The target was a DUF5619 domain-containing protein from Thiothrix.

Target sequence: MKETNPLPSEFVCKLRSEPDYSGITIIEIEQETPIQDFNAAKQLADNKAEALLESAMLLAFHDGDKGFDSPQHGDECHAGSPIPAYIDYALSHGATLKIDIDKGRFIFFYLAV

Starting binder, an 85-residue minibinder: NKVYTEEEIIEALRPSVKYKLRLLKKLLRKNGIEPSKENIREAYEEYKESHVYELAAELGLEGKEEIDYLREKYQELFEEELAAN

Predicted complex (target, then binder):
Amino acid sequence: MKETNPLPSEFVCKLRSEPDYSGITIIEIEQETPIQDFNAAKQLADNKAEALLESAMLLAFHDGDKGFDSPQHGDECHAGSPIPAYIDYALSHGATLKIDIDKGRFIFFYLAV
Amino acid sequence: NKVYTEEEIIEALRPSVKYKLRLLKKLLRKNGIEPSKENIREAYEEYKESHVYELAAELGLEGKEEIDYLREKYQELFEEELAAN
């Protein structure tokens, strides 16, 4: 008999909604030779963002090599969301540009300033 | 490799703080807001987690204690830089 009470809030983790990228420019950069590391990827992304936005401030990123997201903050009550916390942060803070390097290996979000 | 002295952390912090302070001023002006010290501080509070994590990633710092240390020092140097101008 199931006396344990309600399932953890993670039941909502598999919502099927996707991020809303309306009003966001998405640039996908894919190299034949994989970019070397995070710092090389960030330099490439920063340069592209400056060219597109003139003056840009980085809001959030995903480092797929290290499994490291900025910001890392996730709310346990939010643990059911299918949208990664760094994406939610970027979108809620006014991101206008997403740069995706090497098929999601490195992802950067910027705000024009 | 991923181990830094305290002085090395401070030397990485200063350029980041100066640069991000400049970007926060630009953001305020773009939105028609006077870049007073109080308004800059309010903007910093909104974006400081982004600034801290960006620097942490550039330095290869991934641990909670290291990032908490960086956050504390970022705050201190931000206030120093803001007070200086």

All structures and binding effects described here were predicted by computation, and none was measured.

The first mutant, Y47W, was flagged for a large predicted loss of affinity against the starting design, which remained the reference. Y47, on the binder's second helix, lay against target M57, L59, H93 and L111. Tryptophan reached only M57 and L59, and neighboring binder E46 lost its hold on H93. The larger ring probably fitted this mostly nonpolar patch poorly.

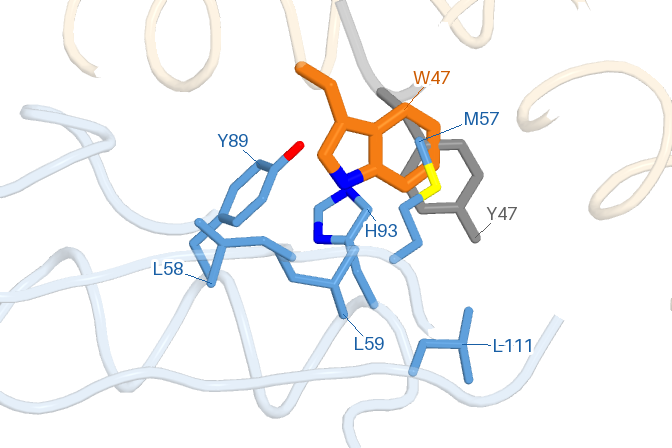
Y47W near target M57, L59, H93 and L111, with the old side chain gray, the new one orange and target residues blue. The close-ups each come from a single predicted structure, whose polar contacts are dashed; the text counts only contacts that most of the models share.

For K30E+E58F+G60W, the predicted effect on affinity was strongly detrimental. In the reference, K30 on the first helix rested against target A112 and V113, E58 on the second formed a salt bridge with target K42, and loop residue G60 grazed target K66. The mutant could not be placed on the target with confidence, so the charge reversal, the removed acid and the added bulk could not be judged separately.

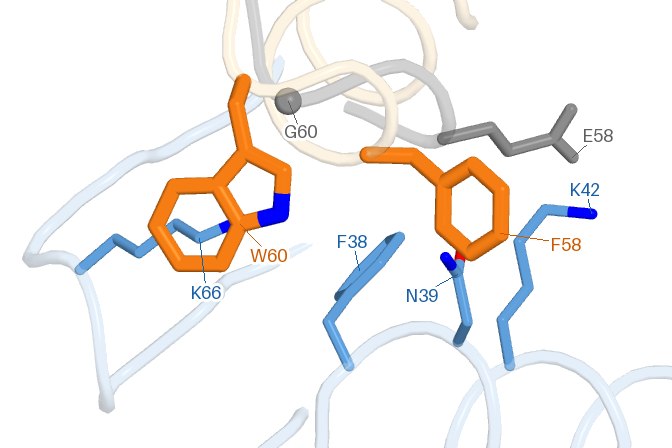
E58F and G60W laid onto the reference pose, near target F38, N39, K42 and K66.

E62W showed no real departure from the reference in computed affinity and was not kept. Glutamate and tryptophan at this binder loop position both leaned on target K66 and F68, so the large ring found room but no new partner.

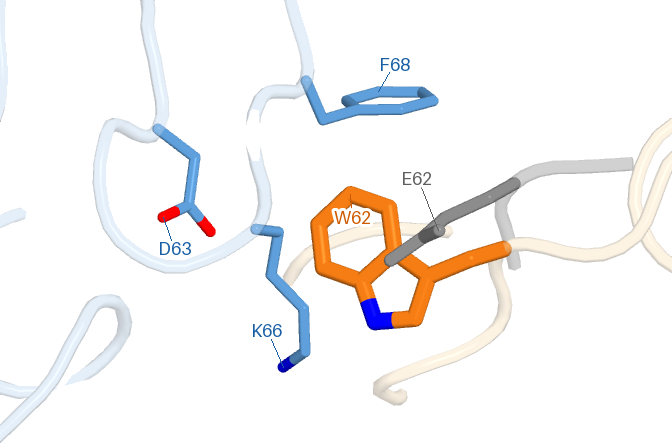
E62W beside target D63, K66 and F68.

E58W was expected to weaken binding. The binder's glutamate had lain along target K42 and paired with its positive charge, whereas tryptophan touched N39 instead. Contact with that small polar residue was apparently a poor trade for the salt bridge.

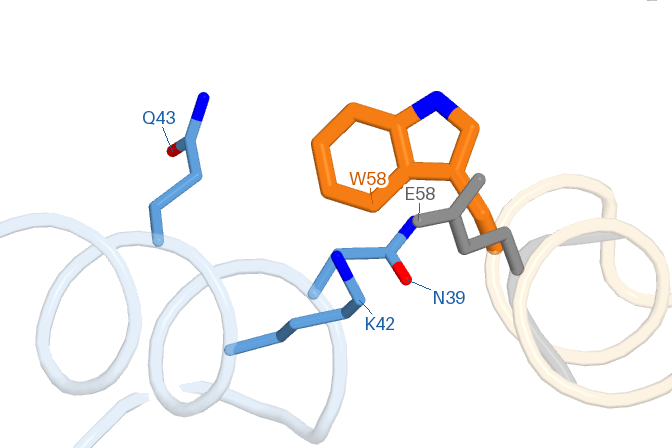
E58W beside target N39, K42 and Q43.

E62N was flagged as probably neutral for affinity and was set aside. The shorter, uncharged asparagine stayed against target F68 but let go of K66. Together with E62W, this suggested that the loop position did not need its charge.

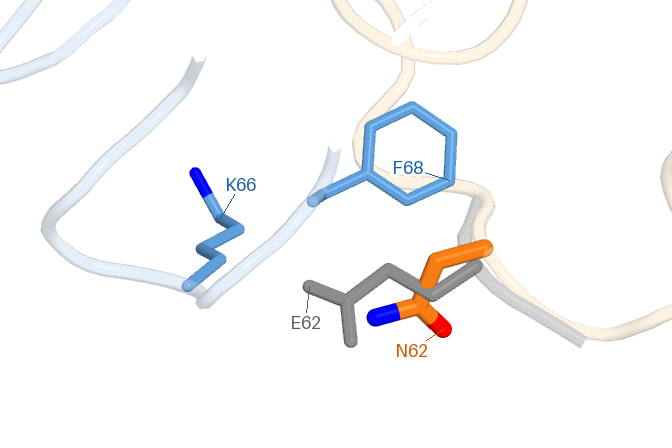
E62N with target K66 and F68.

The modelled effect of E49Q on affinity was detrimental. E49, on the second helix, only brushed target Y89, and glutamine only brushed S70. However, the binder shifted on the target: its S50 lost side-chain packing with L59 and Y89, and its Y53 left P71. The cost may have come from that repositioning, though the contacts did not reveal why removing the charge caused it.

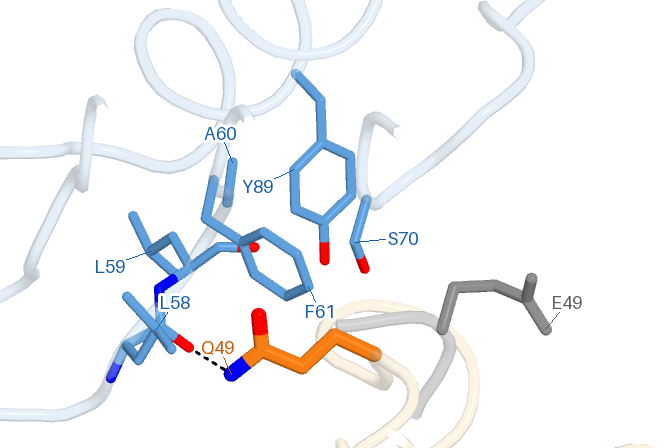
E49Q near target L59, F61, S70 and Y89.

L27F+L61A+E62K brought a steep decline from the reference in predicted affinity. On the first helix, phenylalanine kept the contacts L27 had made with target L111 and V113. In the loop, A61 gave up a faint touch on target F68, and K62 held neither K66 nor F68. Binder E58 also lost its salt bridge to K42. A lysine facing target K66 may have repelled that end of the binder, but no swap was tested alone.

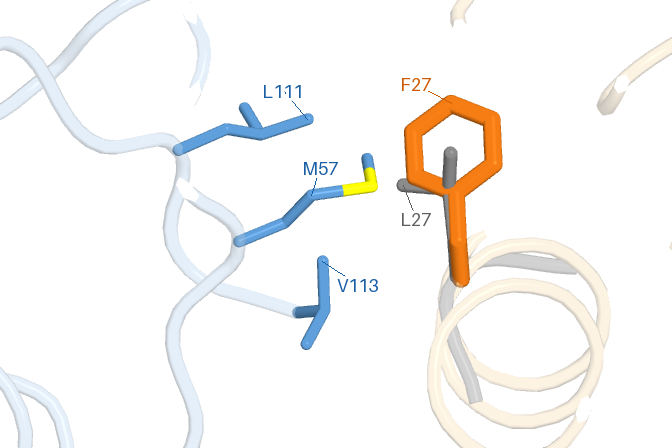
L27F with target M57, L111 and V113.

Y19K+L24F+K30R, all on the first helix, was expected to weaken binding. K19 lost the tyrosine's slight contact with target A56, F24 pressed more closely on target M57 than leucine had, and R30 stayed against A112 and V113. Farther off, binder S50 lost its hydrogen bonds to the backbone of target L58 and L59. These changes did not point to any one swap as the cause.

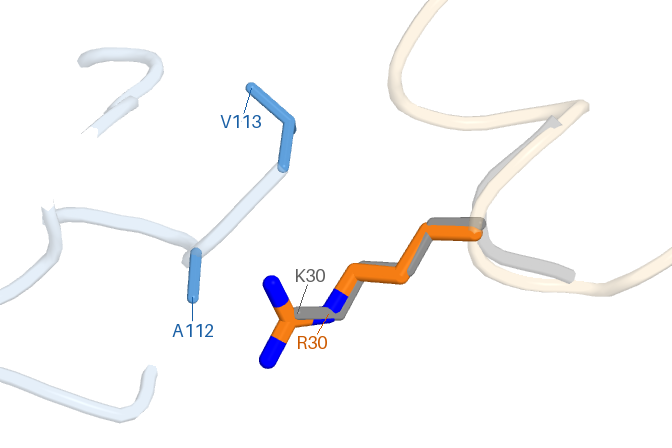
K30R beside target A112 and V113.

E58Y drew a flag for a likely loss of affinity. Tyrosine gave up the salt bridge with target K42 and made no lasting contact in its place. Since tryptophan had also fared worse here, the acid probably mattered more than any surface an aromatic ring could offer.

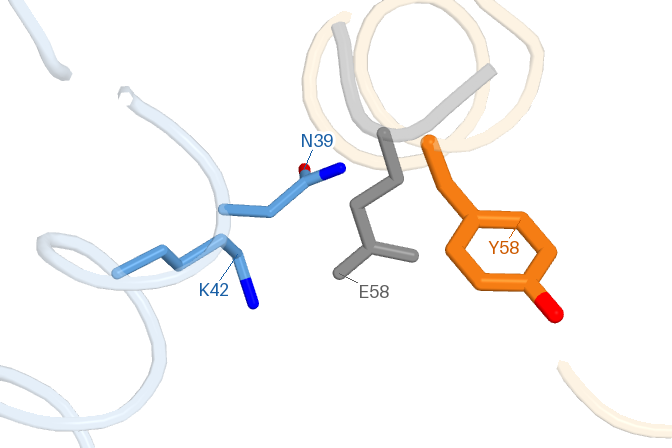
E58Y near target N39 and K42.

For E54R, the computed effect on affinity was severely detrimental. E54, one helical turn from E58, touched target L58 and formed its own salt bridge with K42, although it also sat near the acidic D46. Arginine still reached L58 and K42 but set a positive charge beside the lysine. Binder S50 lost some contacts too, and H51 left target M57. Attraction to K42 seemed to outweigh any repulsion from D46.

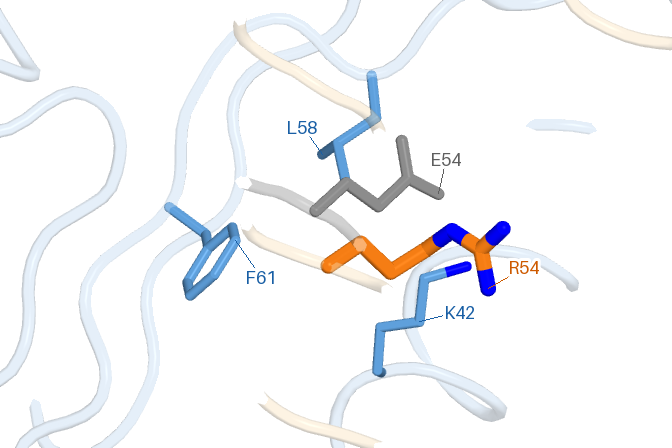
E54R with target K42, L58 and F61.

L23R+L27T+A57D fell far below the reference in predicted affinity, and its placement on the target was unreliable. Binder L23 had covered target M57, L27 had met L111 and V113, and A57 on the second helix had nestled against F38 and F61. Putting charged or polar groups at all of these nonpolar contacts plausibly made them costly to bury, though each swap's share was unknown.

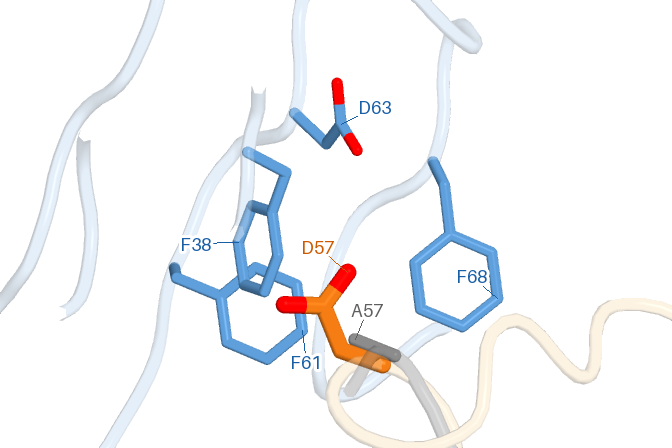
A57D laid onto the reference pose, near target F38, F61, D63 and F68.

E49G was expected to reduce binding strength. Like the glutamate, glycine had only a glancing contact with target Y89, but binder Y47 lost L111 and S50 lost its hydrogen bonds to the target backbone. As with E49Q, the damage showed up at neighboring residues, suggesting that E49 helped position this stretch of helix.

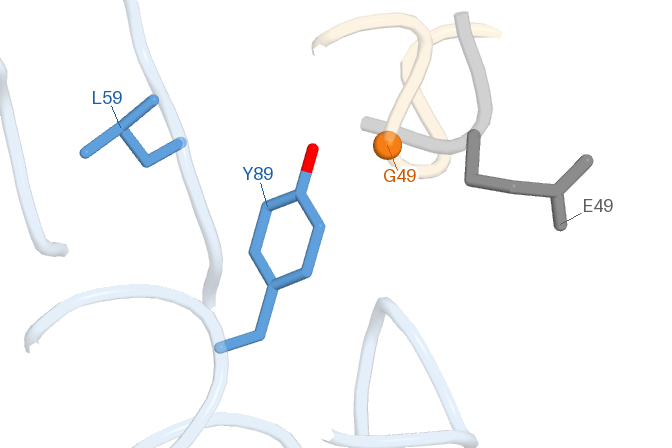
E49G near target L59 and Y89.

K2H was flagged as unlikely to change affinity and was not kept. Neither residue at this position near the binder's N-terminus held on to the target. A hydrogen bond from binder K30 to the backbone of target A112 appeared, but it had also turned up in several unrelated neutral and weaker mutants, so it said little about the swap.

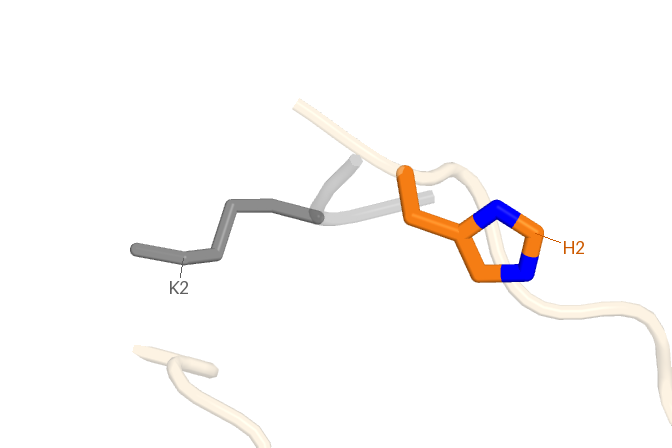
K2H with the earlier binder laid onto the new pose, and no target residue near enough to draw.

The predicted effect of E46R+Y47F+S50A on affinity was beneficial, and this mutant became the reference. All three swaps lay on the second helix. R46 kept the backbone-mediated hydrogen bonds with target Y89 and H93 and still lay against H93, while trading glutamate's other hydrogen bond to H93 for one to the backbone of S92. F47 retained the tyrosine's contacts with M57, L59, H93 and L111. A50 stayed against L59 and Y89 without serine's hydrogen bonds to the backbone of L58 and L59, which were thus dispensable in this combination. Shedding two hydroxyls may have suited the nonpolar surface, but the gain belonged to the swaps as a group.

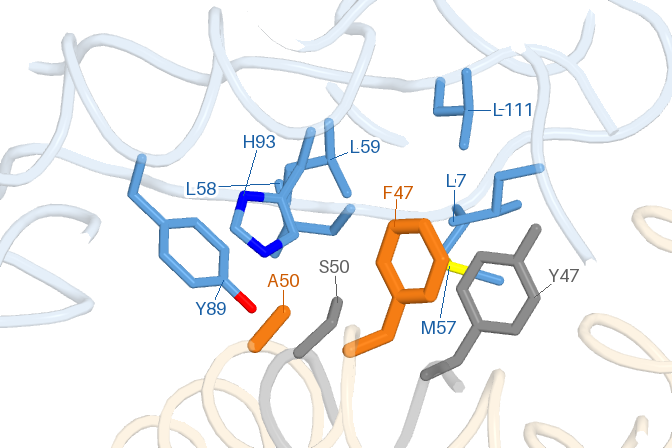
Y47F and S50A among target M57, L58, L59, Y89, H93 and L111.

E62D was level with the new reference in modelled affinity and was not carried forward. In that reference, binder E62 formed a salt bridge with target K66, while the shorter aspartate touched F68 instead. This salt bridge, unlike those to K42, seemed to contribute little.

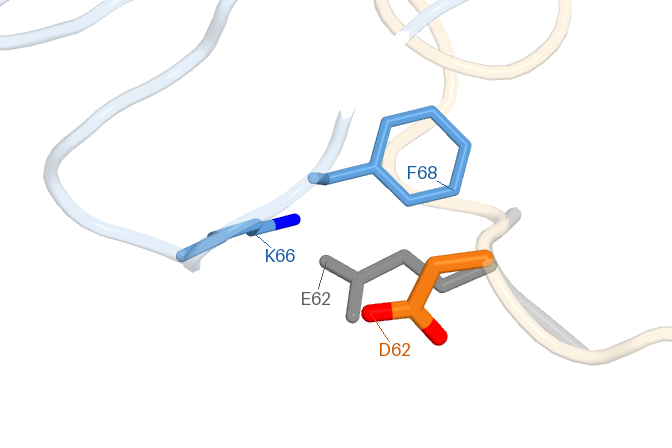
E62D with target K66 and F68.

L27M+N31L+R46T was expected to weaken binding. On the first helix, M27 kept target V113 but lost L111, and position 31 stayed clear of the target with either residue. T46 retained a backbone hydrogen bond with H93, but lost the bonds to Y89 and S92 and the packing against H93. Thinner contact at 27, at 46 or at both could have explained the decline.

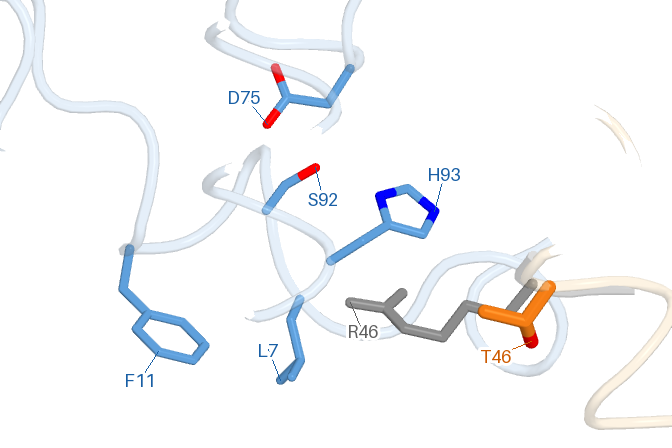
R46T near target L7, F11, D75, S92 and H93.

E42D+F47L+E49D was flagged for a large predicted drop in affinity. Position 42 of the binder's second helix made no stable target contact before or after. L47 kept only M57 of the patch that phenylalanine had covered, and D49 lost the contacts with target P71 and H73 that E49 made in this reference. Binder R46 also came away from S92 and H93. Leucine may have underfilled the site that tryptophan seemed to crowd, although earlier swaps at 49 had been costly on their own.

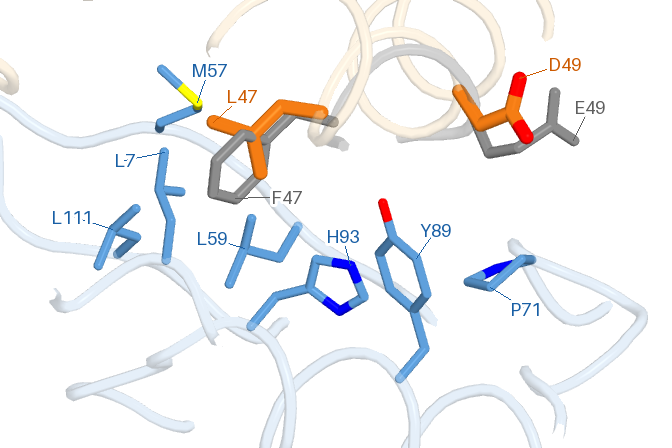
F47L and E49D near target M57, L59, P71, Y89, H93 and L111.

For Y53G, the computed effect on affinity was beneficial, and the swap was carried into the reference. Y53, on the second helix, had spread across target F68, S70, P71 and Q72, whereas glycine merely skimmed F61 and S70. The contacts did not explain the gain, since packing was lost and glycine usually destabilizes a helix. One possibility was that the bulky ring had kept the helix from seating comfortably.

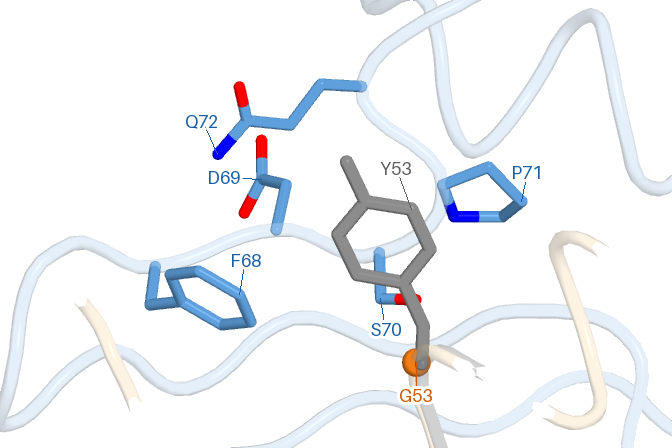
Y53G beside target F68, D69, S70, P71 and Q72.

A50E+G53A+E54F marked a sharp predicted decline from the reference. E50 put an acid against target L58 and L59 and lost Y89, while A53 rested on S70. F54 touched K42 and F61 but could not form the salt bridge. Binder H51 also left M57, and A57 left F38 and F61. A charge on a nonpolar surface and the missing partner for K42 were both plausible causes, and the mutant did not separate them.

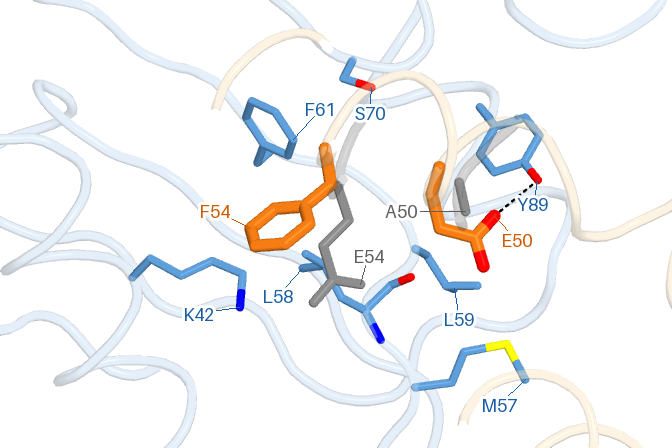
A50E and E54F near target K42, L58, L59, F61 and Y89.

The best design overall was therefore the starting binder with E46R+Y47F+S50A+Y53G. It was predicted to bind better than the start, with a confidently modelled interface.

Final binder: NKVYTEEEIIEALRPSVKYKLRLLKKLLRKNGIEPSKENIREAYERFKEAHVGELAAELGLEGKEEIDYLREKYQELFEEELAAN

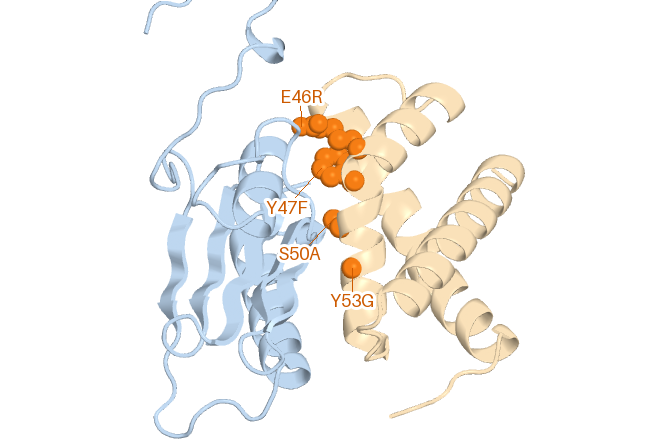
The final complex, with the target pale blue, the binder pale orange and the side chains that differ from the start as orange spheres.

The predictions favored a binder whose second helix carried most of the interface. Position 47 did best with a single aromatic ring against target M57, L59, H93 and L111, and poorly with tryptophan or in the mutant containing leucine. The preferred combination joined F47 to a small A50 against L59 and Y89 and a long R46 reaching S92 and H93. Glutamates at 54 and 58 paired with target K42, and every mutant that replaced either was predicted to bind more weakly. Glutamate was also worth keeping at 49 despite its modest contacts, while glycine was preferred to tyrosine at 53.

On evidence from combined swaps only, the predictions also favored keeping L23 and L27 nonpolar against target M57, L111 and V113, and A57 small and nonpolar against F38 and F61. Binder position 62 accepted tryptophan, asparagine or aspartate without benefit. The changes to avoid were a positive charge at 54, aromatic rings in place of the acids facing K42, a poorly sized side chain at 47 and, more tentatively, charges pressed against the target's hydrophobic surface.